# Designing a minibinder for a Colwelliaceae HPt domain

The target is an HPt domain-containing protein from Colwelliaceae.

Target sequence: MDFLDDTLIEQYLDVLGFDVFLQTVALYVEQSSIYLQQLDQAIEQQDYAMWQESCHILKSASGNTGLKQVFSKAGELEYSTQEFTKLAQGLAELKQLNKVSIERIQKRLA

Starting binder: SEHERRTPLAALRYLARKNGDKVGEKLVELMEEKGATPEQLEKILLKFAPYAGVSDEELRELKEEKGEEVQ

The two are predicted to dock like this:
Amino acid sequence: MDFLDDTLIEQYLDVLGFDVFLQTVALYVEQSSIYLQQLDQAIEQQDYAMWQESCHILKSASGNTGLKQVFSKAGELEYSTQEFTKLAQGLAELKQLNKVSIERIQKRLA
Amino acid sequence: SEHERRTPLAALRYLARKNGDKVGEKLVELMEEKGATPEQLEKILLKFAPYAGVSDEELRELKEEKGEEVQ
């Protein structure tokens, strides 16, 4: 699976241009950081509702920004019934995927 | 009565808000500001809806239900 949804990104670029779309990527960076921190908090608090809600939002935001790997991983974690010790491993993978995906889309728009 | 241009834009806005997706809401706002055509918005909606967790059938129903009321 590719990191980026090139078709969707090109459709956004056609409407918005590089500079404006790049600003939305900056917003995604800020928002994804918030939801990843909330996932850390959900583990600490053993709160499955907070986990599912934060995964759901990140899934939507990443997919709609064109970040296919983050979308797929967040969706996998949203409905997981695993214990939080195993979800913490999934969160580490999600954070790494998000980091790499942001680097890829920023390089694509440079 | 209906005022025009809104089924794809209204659907996009609804989906972003429904999911708490502030990035998606900003994208919709900017596309409206830039004057995206209904054709451009429909193409984006076809990608946006699956990412928002909405099936093709659900999308069709949403467009029918929201076609008269733009919000």
């Amino acid at each position: 699976m590719d990191f980026l949804d090139d078709t969707l990104i090109e459709q956004y670029l056609d409407v918005l241009g590089f500079d404006v779309f790049l600003q939305t990527v900056a917003l995604y960076v800020e928002q994804s950081s918030i939801y990843l921190q909330q996932l850390d908090q959900a583990i600490e608090q053993q709160d499955y509702a907070m986990w599912q809600e934060s995964c759901h939002i990140l899934k939507s935001a990443s997919g709609n920004t064109g970040l296919k790997q983050v979308f797929s991983k967040a969706g996998e974690l949203e409905y997981s019934t695993q214990e939080f010790t195993k979800l913490a491993q999934g969160l580490a993978e999600l954070k790494q995927l998000n980091k790499v995906s942001i680097e890829r889309i920023q390089k694509r728009l440079a | 009565s209906e005022h025009e241009r809104r089924t794809p834009l209204a659907a996009l806005r609804y989906l972003a808000r429904k999911n708490g997706d502030k990035v998606g809401e900003k994208l919709v706002e900017l596309m409206e500001e830039k004057g995206a055509t209904p054709e451009q918005l429909e193409k984006i909606l076809l990608k946006f809806a699956p990412y928002a967790g909405v099936s093709d059938e659900e999308l069709r129903e949403l467009k029918e239900e929201k076609g008269e009321e733009v919000q």

All structures and binding outcomes here are computed predictions, not measurements.

Round 1. What happens when the binder's third helix takes Q40V and I44L? Result: Predicted affinity falls sharply, and the starting binder remains the working design. Valine cannot make Q40's hydrogen bond to target D14 and only grazes target V15. Leucine still meets target Q11 but loses I44's contact with target Y12, as does binder M31. Looser packing around that ring may be costly.

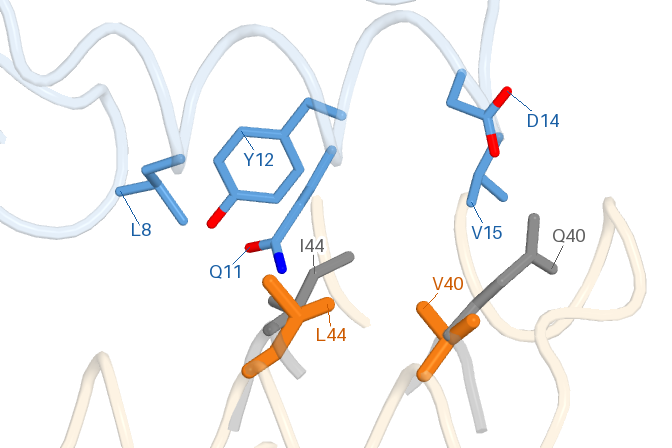
Q40V and I44L near target Q11, Y12, D14 and V15, with old side chains gray, new ones orange and target residues blue. Only one of the repeated predictions is pictured each time, with dashes for its possible hydrogen bonds; the text counts only contacts that most of the models share.

Round 2. How does the binder respond to D21V in the first loop and K22R in helix 2? Result: The pair is predicted to be neutral and is not kept. Valine gives up hydrogen bonds to target S60 and N64 but still rests against S60 and A61, while arginine inherits lysine's contact with target Q31. Binder N19 also lets go of target H56. These polar contacts appear dispensable here.

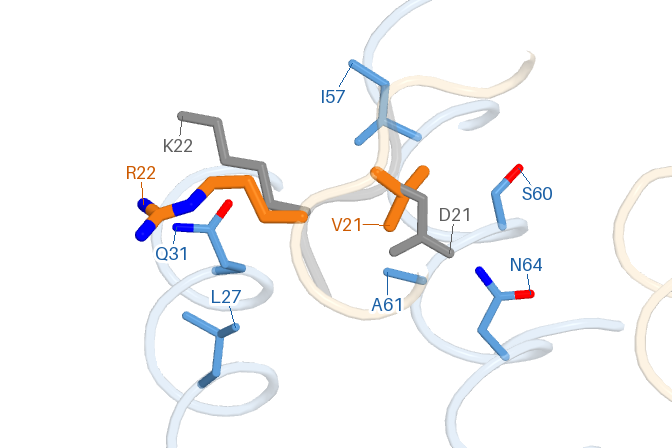
D21V and K22R beside target Q31, S60, A61 and N64.

Round 3. What follows from V23W in helix 2 with F48L in helix 3? Result: This variant comes out behind in the prediction and is dropped. Tryptophan keeps valine's contacts with target L27, Y28 and A61, trades Q31 for T24, and hydrogen bonds to T65. Leucine adds target L8 to the existing N64 contact. However, binder N19 loses its side-chain hold on target H56 and S60, suggesting that the bulky ring shifts its neighbors.

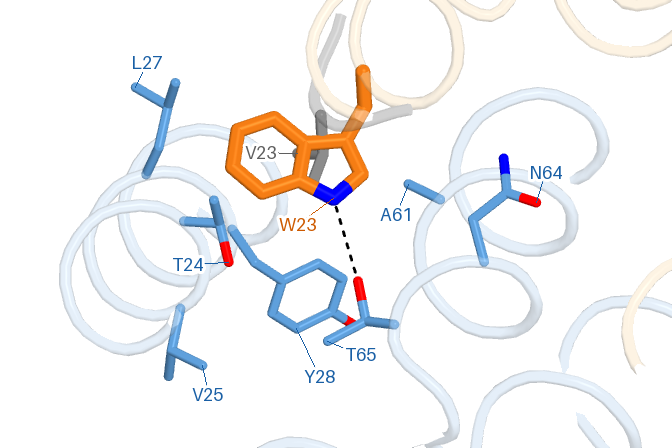
V23W among target T24, L27, Y28, A61 and T65.

Round 4. How do the hydrophobic swaps L27I in helix 2 and F48M in helix 3 compare with the working design? Result: Predicted affinity is about the same, so neither is adopted. Isoleucine stays against target Y12 and T24 and exchanges F21 for N64. Flexible methionine reaches target L8 and G63 as well as N64. The wider contact brings no evident gain.

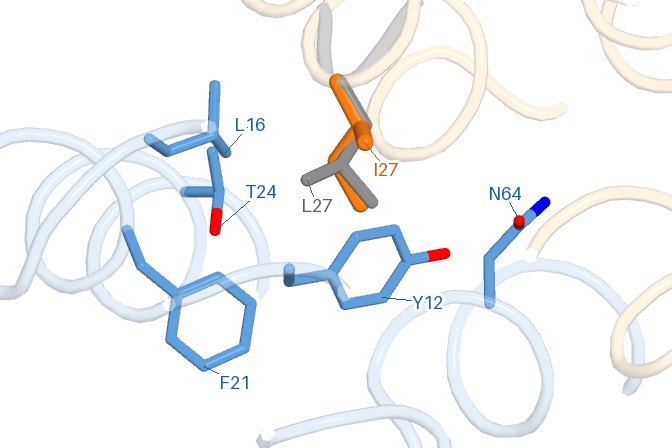
L27I near target Y12, F21, T24 and N64.

Round 5. What if F48L is paired with the loop mutation D21N? Result: The prediction hardly moves, and the working design stands. Asparagine preserves aspartate's hydrogen bonds to target S60 and N64 and adds one to the S60 backbone, so the charge seems unnecessary. Leucine again touches target L8 and N64. Its tolerance here points toward V23W as the problem in round 3.

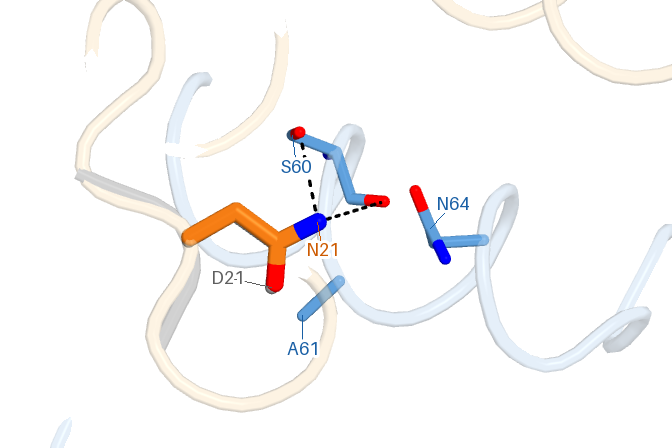
D21N beside target S60, A61 and N64.

Round 6. What is the effect of K26R and E32D, which both preserve charge in helix 2? Result: Predicted affinity rises, and this becomes the working design. Arginine lies against target L27 just as lysine does, and neither acid at position 32 has a lasting contact with the target. The contacts do not explain the gain, and neither mutation can claim it alone.

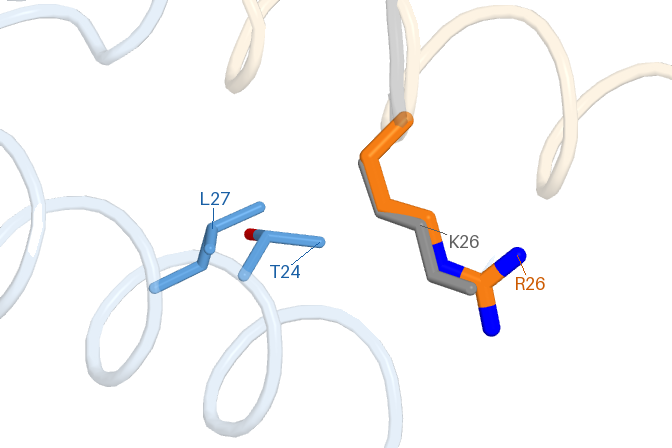
K26R next to target T24 and L27.

Round 7. How do N19Q in helix 1 and K34L in helix 2 fare? Result: They are predicted to be neutral and are set aside. The longer glutamine keeps the hydrogen bond to target H56 and the contact with S60, though it no longer packs against the histidine. Leucine adds target V20 to lysine's L16 contact, a reasonable hydrophobic match without a clear reward.

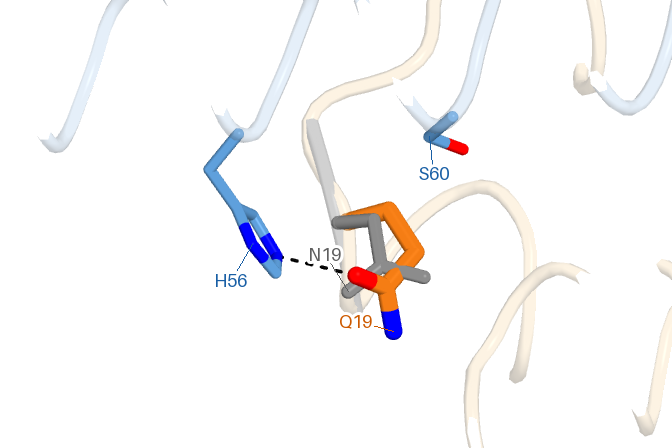
N19Q beside target H56 and S60.

Round 8. What comes of L27S in helix 2 with Y51M in helix 3? Result: Predicted affinity is lower, and both are discarded. Leucine sits against target Y12, F21 and T24, whereas small, polar serine only brushes Y12 and T24. Methionine retains tyrosine's contacts with target G63 and F71 but loses L8 and the hydrogen bond to D5. An underfilled aromatic patch is a plausible cause, though either mutation could contribute.

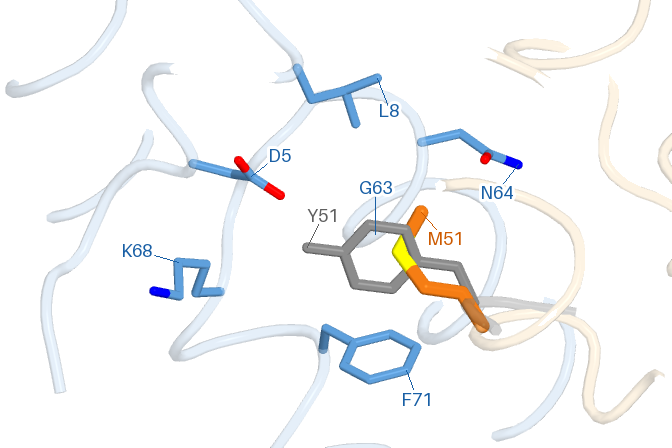
Y51M near target D5, L8, G63 and F71.

Round 9. Where do Q40V and Y51N, both in helix 3, leave the binder? Result: It stays roughly level in the prediction, and neither is kept. Valine again weakens the contact with target V15. Asparagine loses target D5 and L8, stays near F71, and hydrogen bonds to N64 and the G63 backbone, perhaps compensating. Tolerance of Q40V casts suspicion on I44L in round 1, although Q40 already lacks its bond to target D14 in the current model.

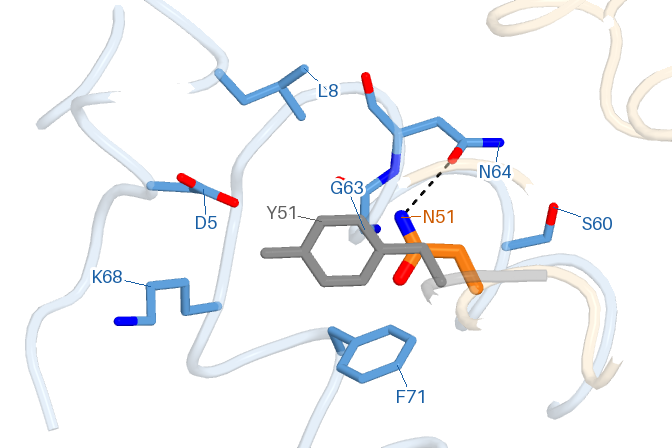
Y51N near target D5, L8, G63, N64 and F71.

Round 10. What does shortening two helix 2 side chains, with K22A and L27V, do? Result: Predicted affinity is essentially unchanged, so the working design stays. Alanine keeps only a faint contact with target Q31, while valine loses target F21 but holds Y12 and T24. Alongside the isoleucine and serine variants, this suggests that hydrophobic character matters more than exact shape at binder position 27.

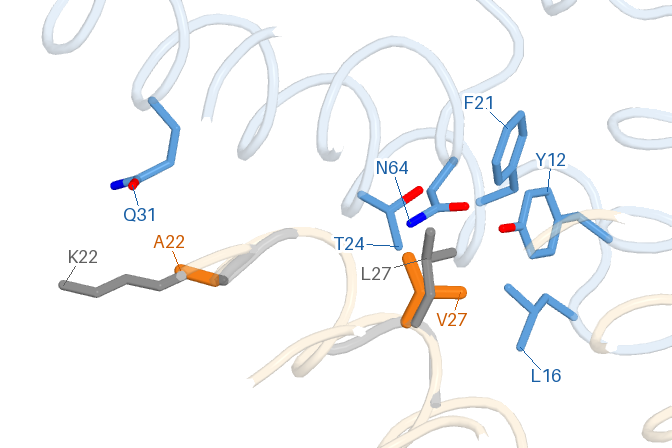
K22A and L27V near target Y12, F21, T24 and Q31.

Round 11. How does the binder take V23I in helix 2 and A36I in the following loop? Result: The pair is predicted to be deleterious and is rejected. I23 keeps target L27, Y28 and Q31 but loses A61, while I36 meets target V15 as alanine does. Binder I44 also slips off target L8. Both enlargements of position 23 accompany a decline, hinting at limited room, but neither is tested alone.

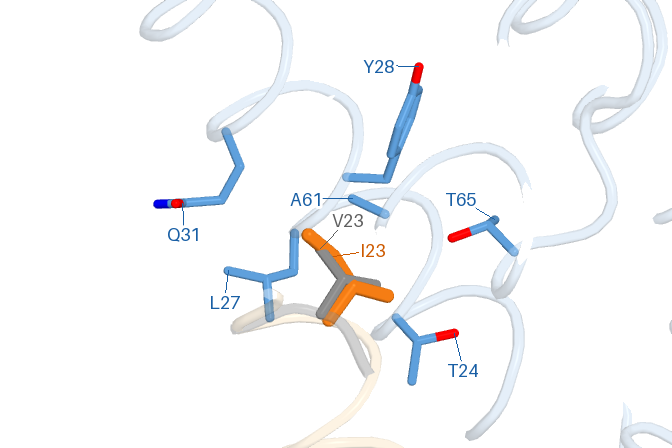
V23I among target L27, Y28, Q31 and A61.

Round 12. What happens if R26K restores the lysine in helix 2 while E58Q removes a charge from helix 4? Result: The combination is predicted to be neutral and is not carried forward. Either basic residue contacts target L27, and position 58 makes no persistent target contact. Arginine by itself therefore seems unlikely to explain round 6.

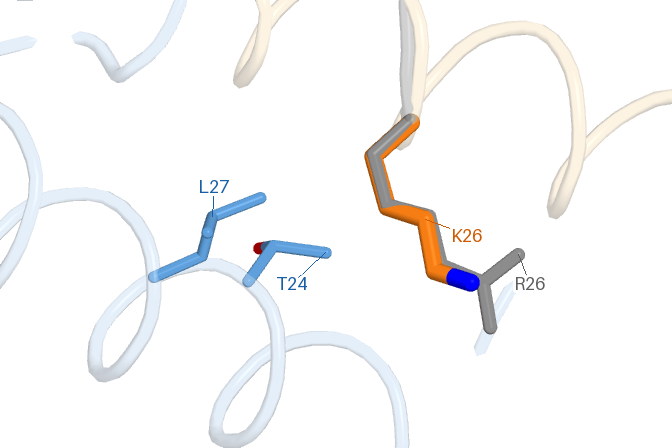
R26K next to target T24 and L27.

Round 13. What do P8A in helix 1 and F48N in helix 3 bring? Result: This variant comes out ahead in the prediction and becomes the working design. Asparagine replaces phenylalanine's contact with target N64 by a hydrogen bond to target Y12, a suitable partner for an amide. Position 8 has no lasting target contact, but alanine generally suits a helix better than proline. Either change could help, even though binder D21 loses its bond to target S60.

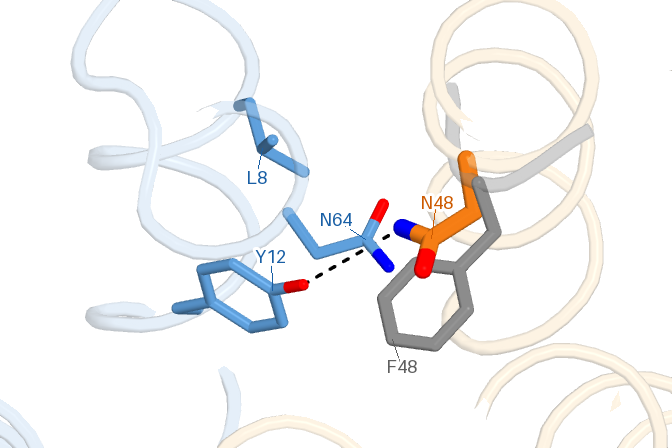
F48N near target L8, Y12 and N64.

Round 14. What is the outcome of G20T in the first loop with M31Q in helix 2? Result: Predicted affinity holds steady, and neither is adopted. Threonine makes a real contact with target I57, which glycine only skims. Polar glutamine retains target V15 but loses methionine's contacts with Y12 and L16. The gain and loss may cancel, or both may be minor.

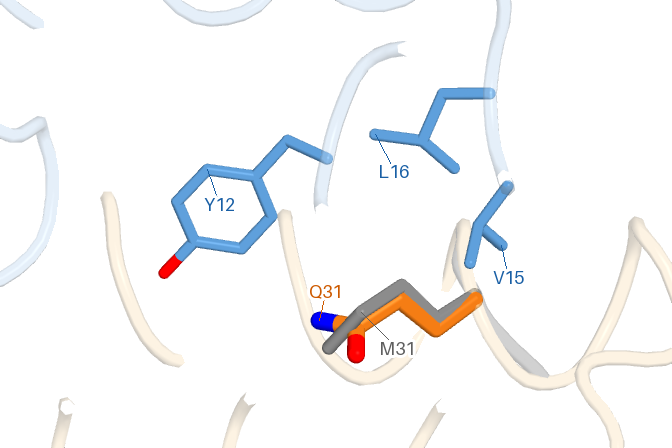
M31Q beside target Y12, V15 and L16.

Round 15. What if G20K in the loop accompanies the helix 3 reversion N48F? Result: The prediction shows no clear difference, so the working design remains. Lysine reaches beyond glycine to contact target I57 and form a salt bridge with target E53. Phenylalanine gives up the hydrogen bond to target Y12 and returns to N64. Either lysine offsets that loss, or P8A accounts for much of round 13's gain.

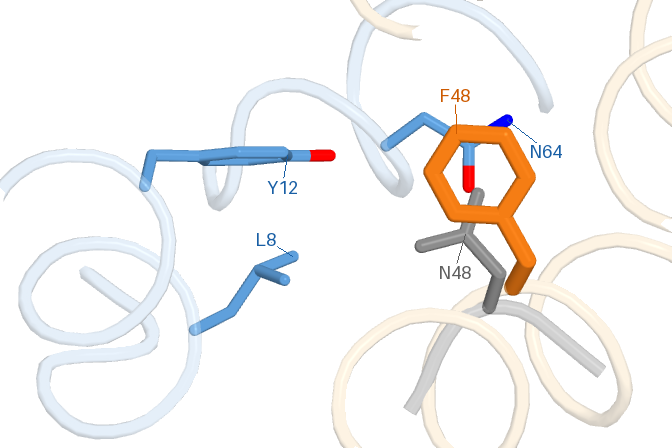
N48F near target L8, Y12 and N64.

Round 16. How does N19D in helix 1 combine with R26K in helix 2? Result: Predicted affinity neither rises nor falls appreciably, and the pair is left out. Aspartate matches asparagine's shape, hydrogen bonding to target H56 and nestling against H56 and S60. Lysine again substitutes for arginine against target L27.

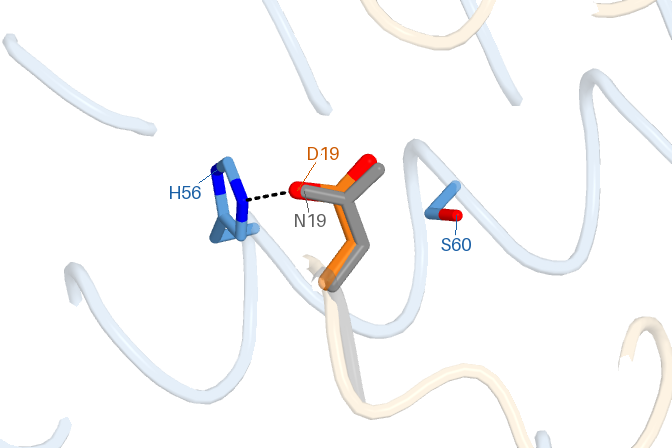
N19D beside target H56 and S60.

Round 17. And how does N19D do with K22V in helix 2? Result: This pair is also predicted to be neutral and is not retained. Aspartate again preserves the contacts with target H56 and S60, and valine takes lysine's place against target Q31. With arginine and alanine also tolerated, binder position 22 appears indifferent to charge.

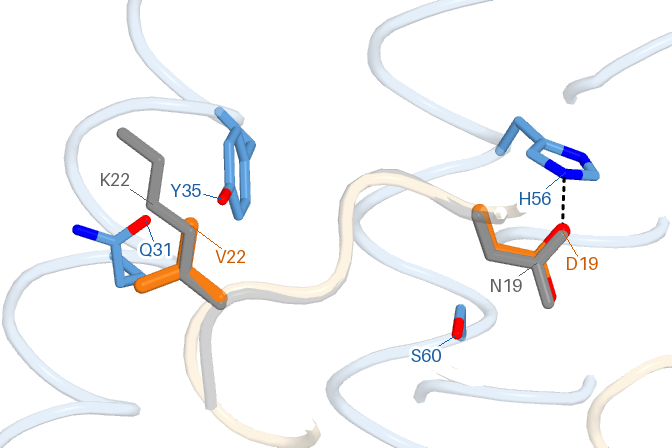
N19D and K22V near target Q31, H56 and S60.

Round 18. What results from N19S in helix 1 and M31W in helix 2? Result: Predicted affinity falls, and the working design is unchanged. Short serine hydrogen bonds to target S60 but no longer reaches H56. Tryptophan meets target Y12, V15 and L16 as methionine does, yet binder L27, K34 and I44 lose target F21, L16 and Q11, respectively. Crowding is plausible, particularly as losing H56 is tolerated in round 2, but the mutations are not separated.

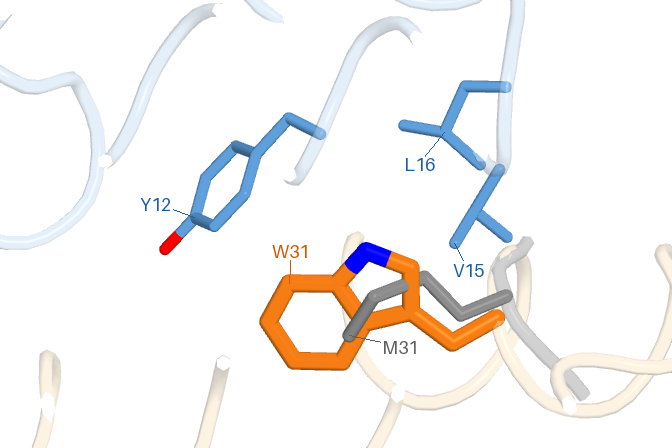
M31W against target Y12, V15 and L16.

The best design overall comes from round 13 and carries P8A, K26R, E32D and F48N. Its predicted affinity is much higher than the starting binder's, and its interface is modelled with confidence.

Final binder: SEHERRTALAALRYLARKNGDKVGERLVELMDEKGATPEQLEKILLKNAPYAGVSDEELRELKEEKGEEVQ

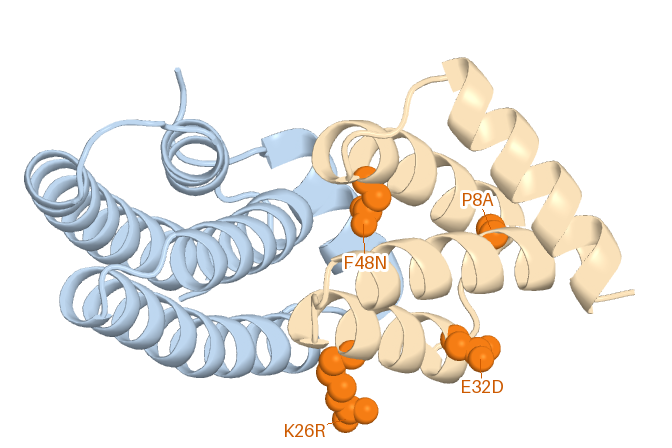
The final complex, with the target pale blue, the binder pale orange and side chains that differ from the start as orange spheres.

For this target, the predictions favor moderately sized hydrophobic side chains at the center of the interface: binder V23 against target L27 and Y28, leucine, isoleucine or valine at 27 against target Y12 and T24, and I44 against target Q11 and Y12. Binder L30, M31 and A36 cover target V20, L16 and V15, although glutamine is tolerated at 31.

Around this center, the models accept asparagine, aspartate or glutamine at binder position 19 facing target H56, and tyrosine or asparagine at 51 near target G63 and F71. Binder Q40 and K47 offer polar partners to target D14 and D5. Positions 21, 22 and 48 are permissive, and 26 accepts either lysine or arginine. A8 and D32 are worth keeping, since each accompanies a predicted gain despite lacking steady target contact.

The predictions disfavor designs with larger residues at 23, serine at 27, tryptophan at 31 or, most strongly, leucine at 44. Each warning comes from paired mutations, so the accompanying Q40V, F48L, Y51M, A36I or N19S may share the blame.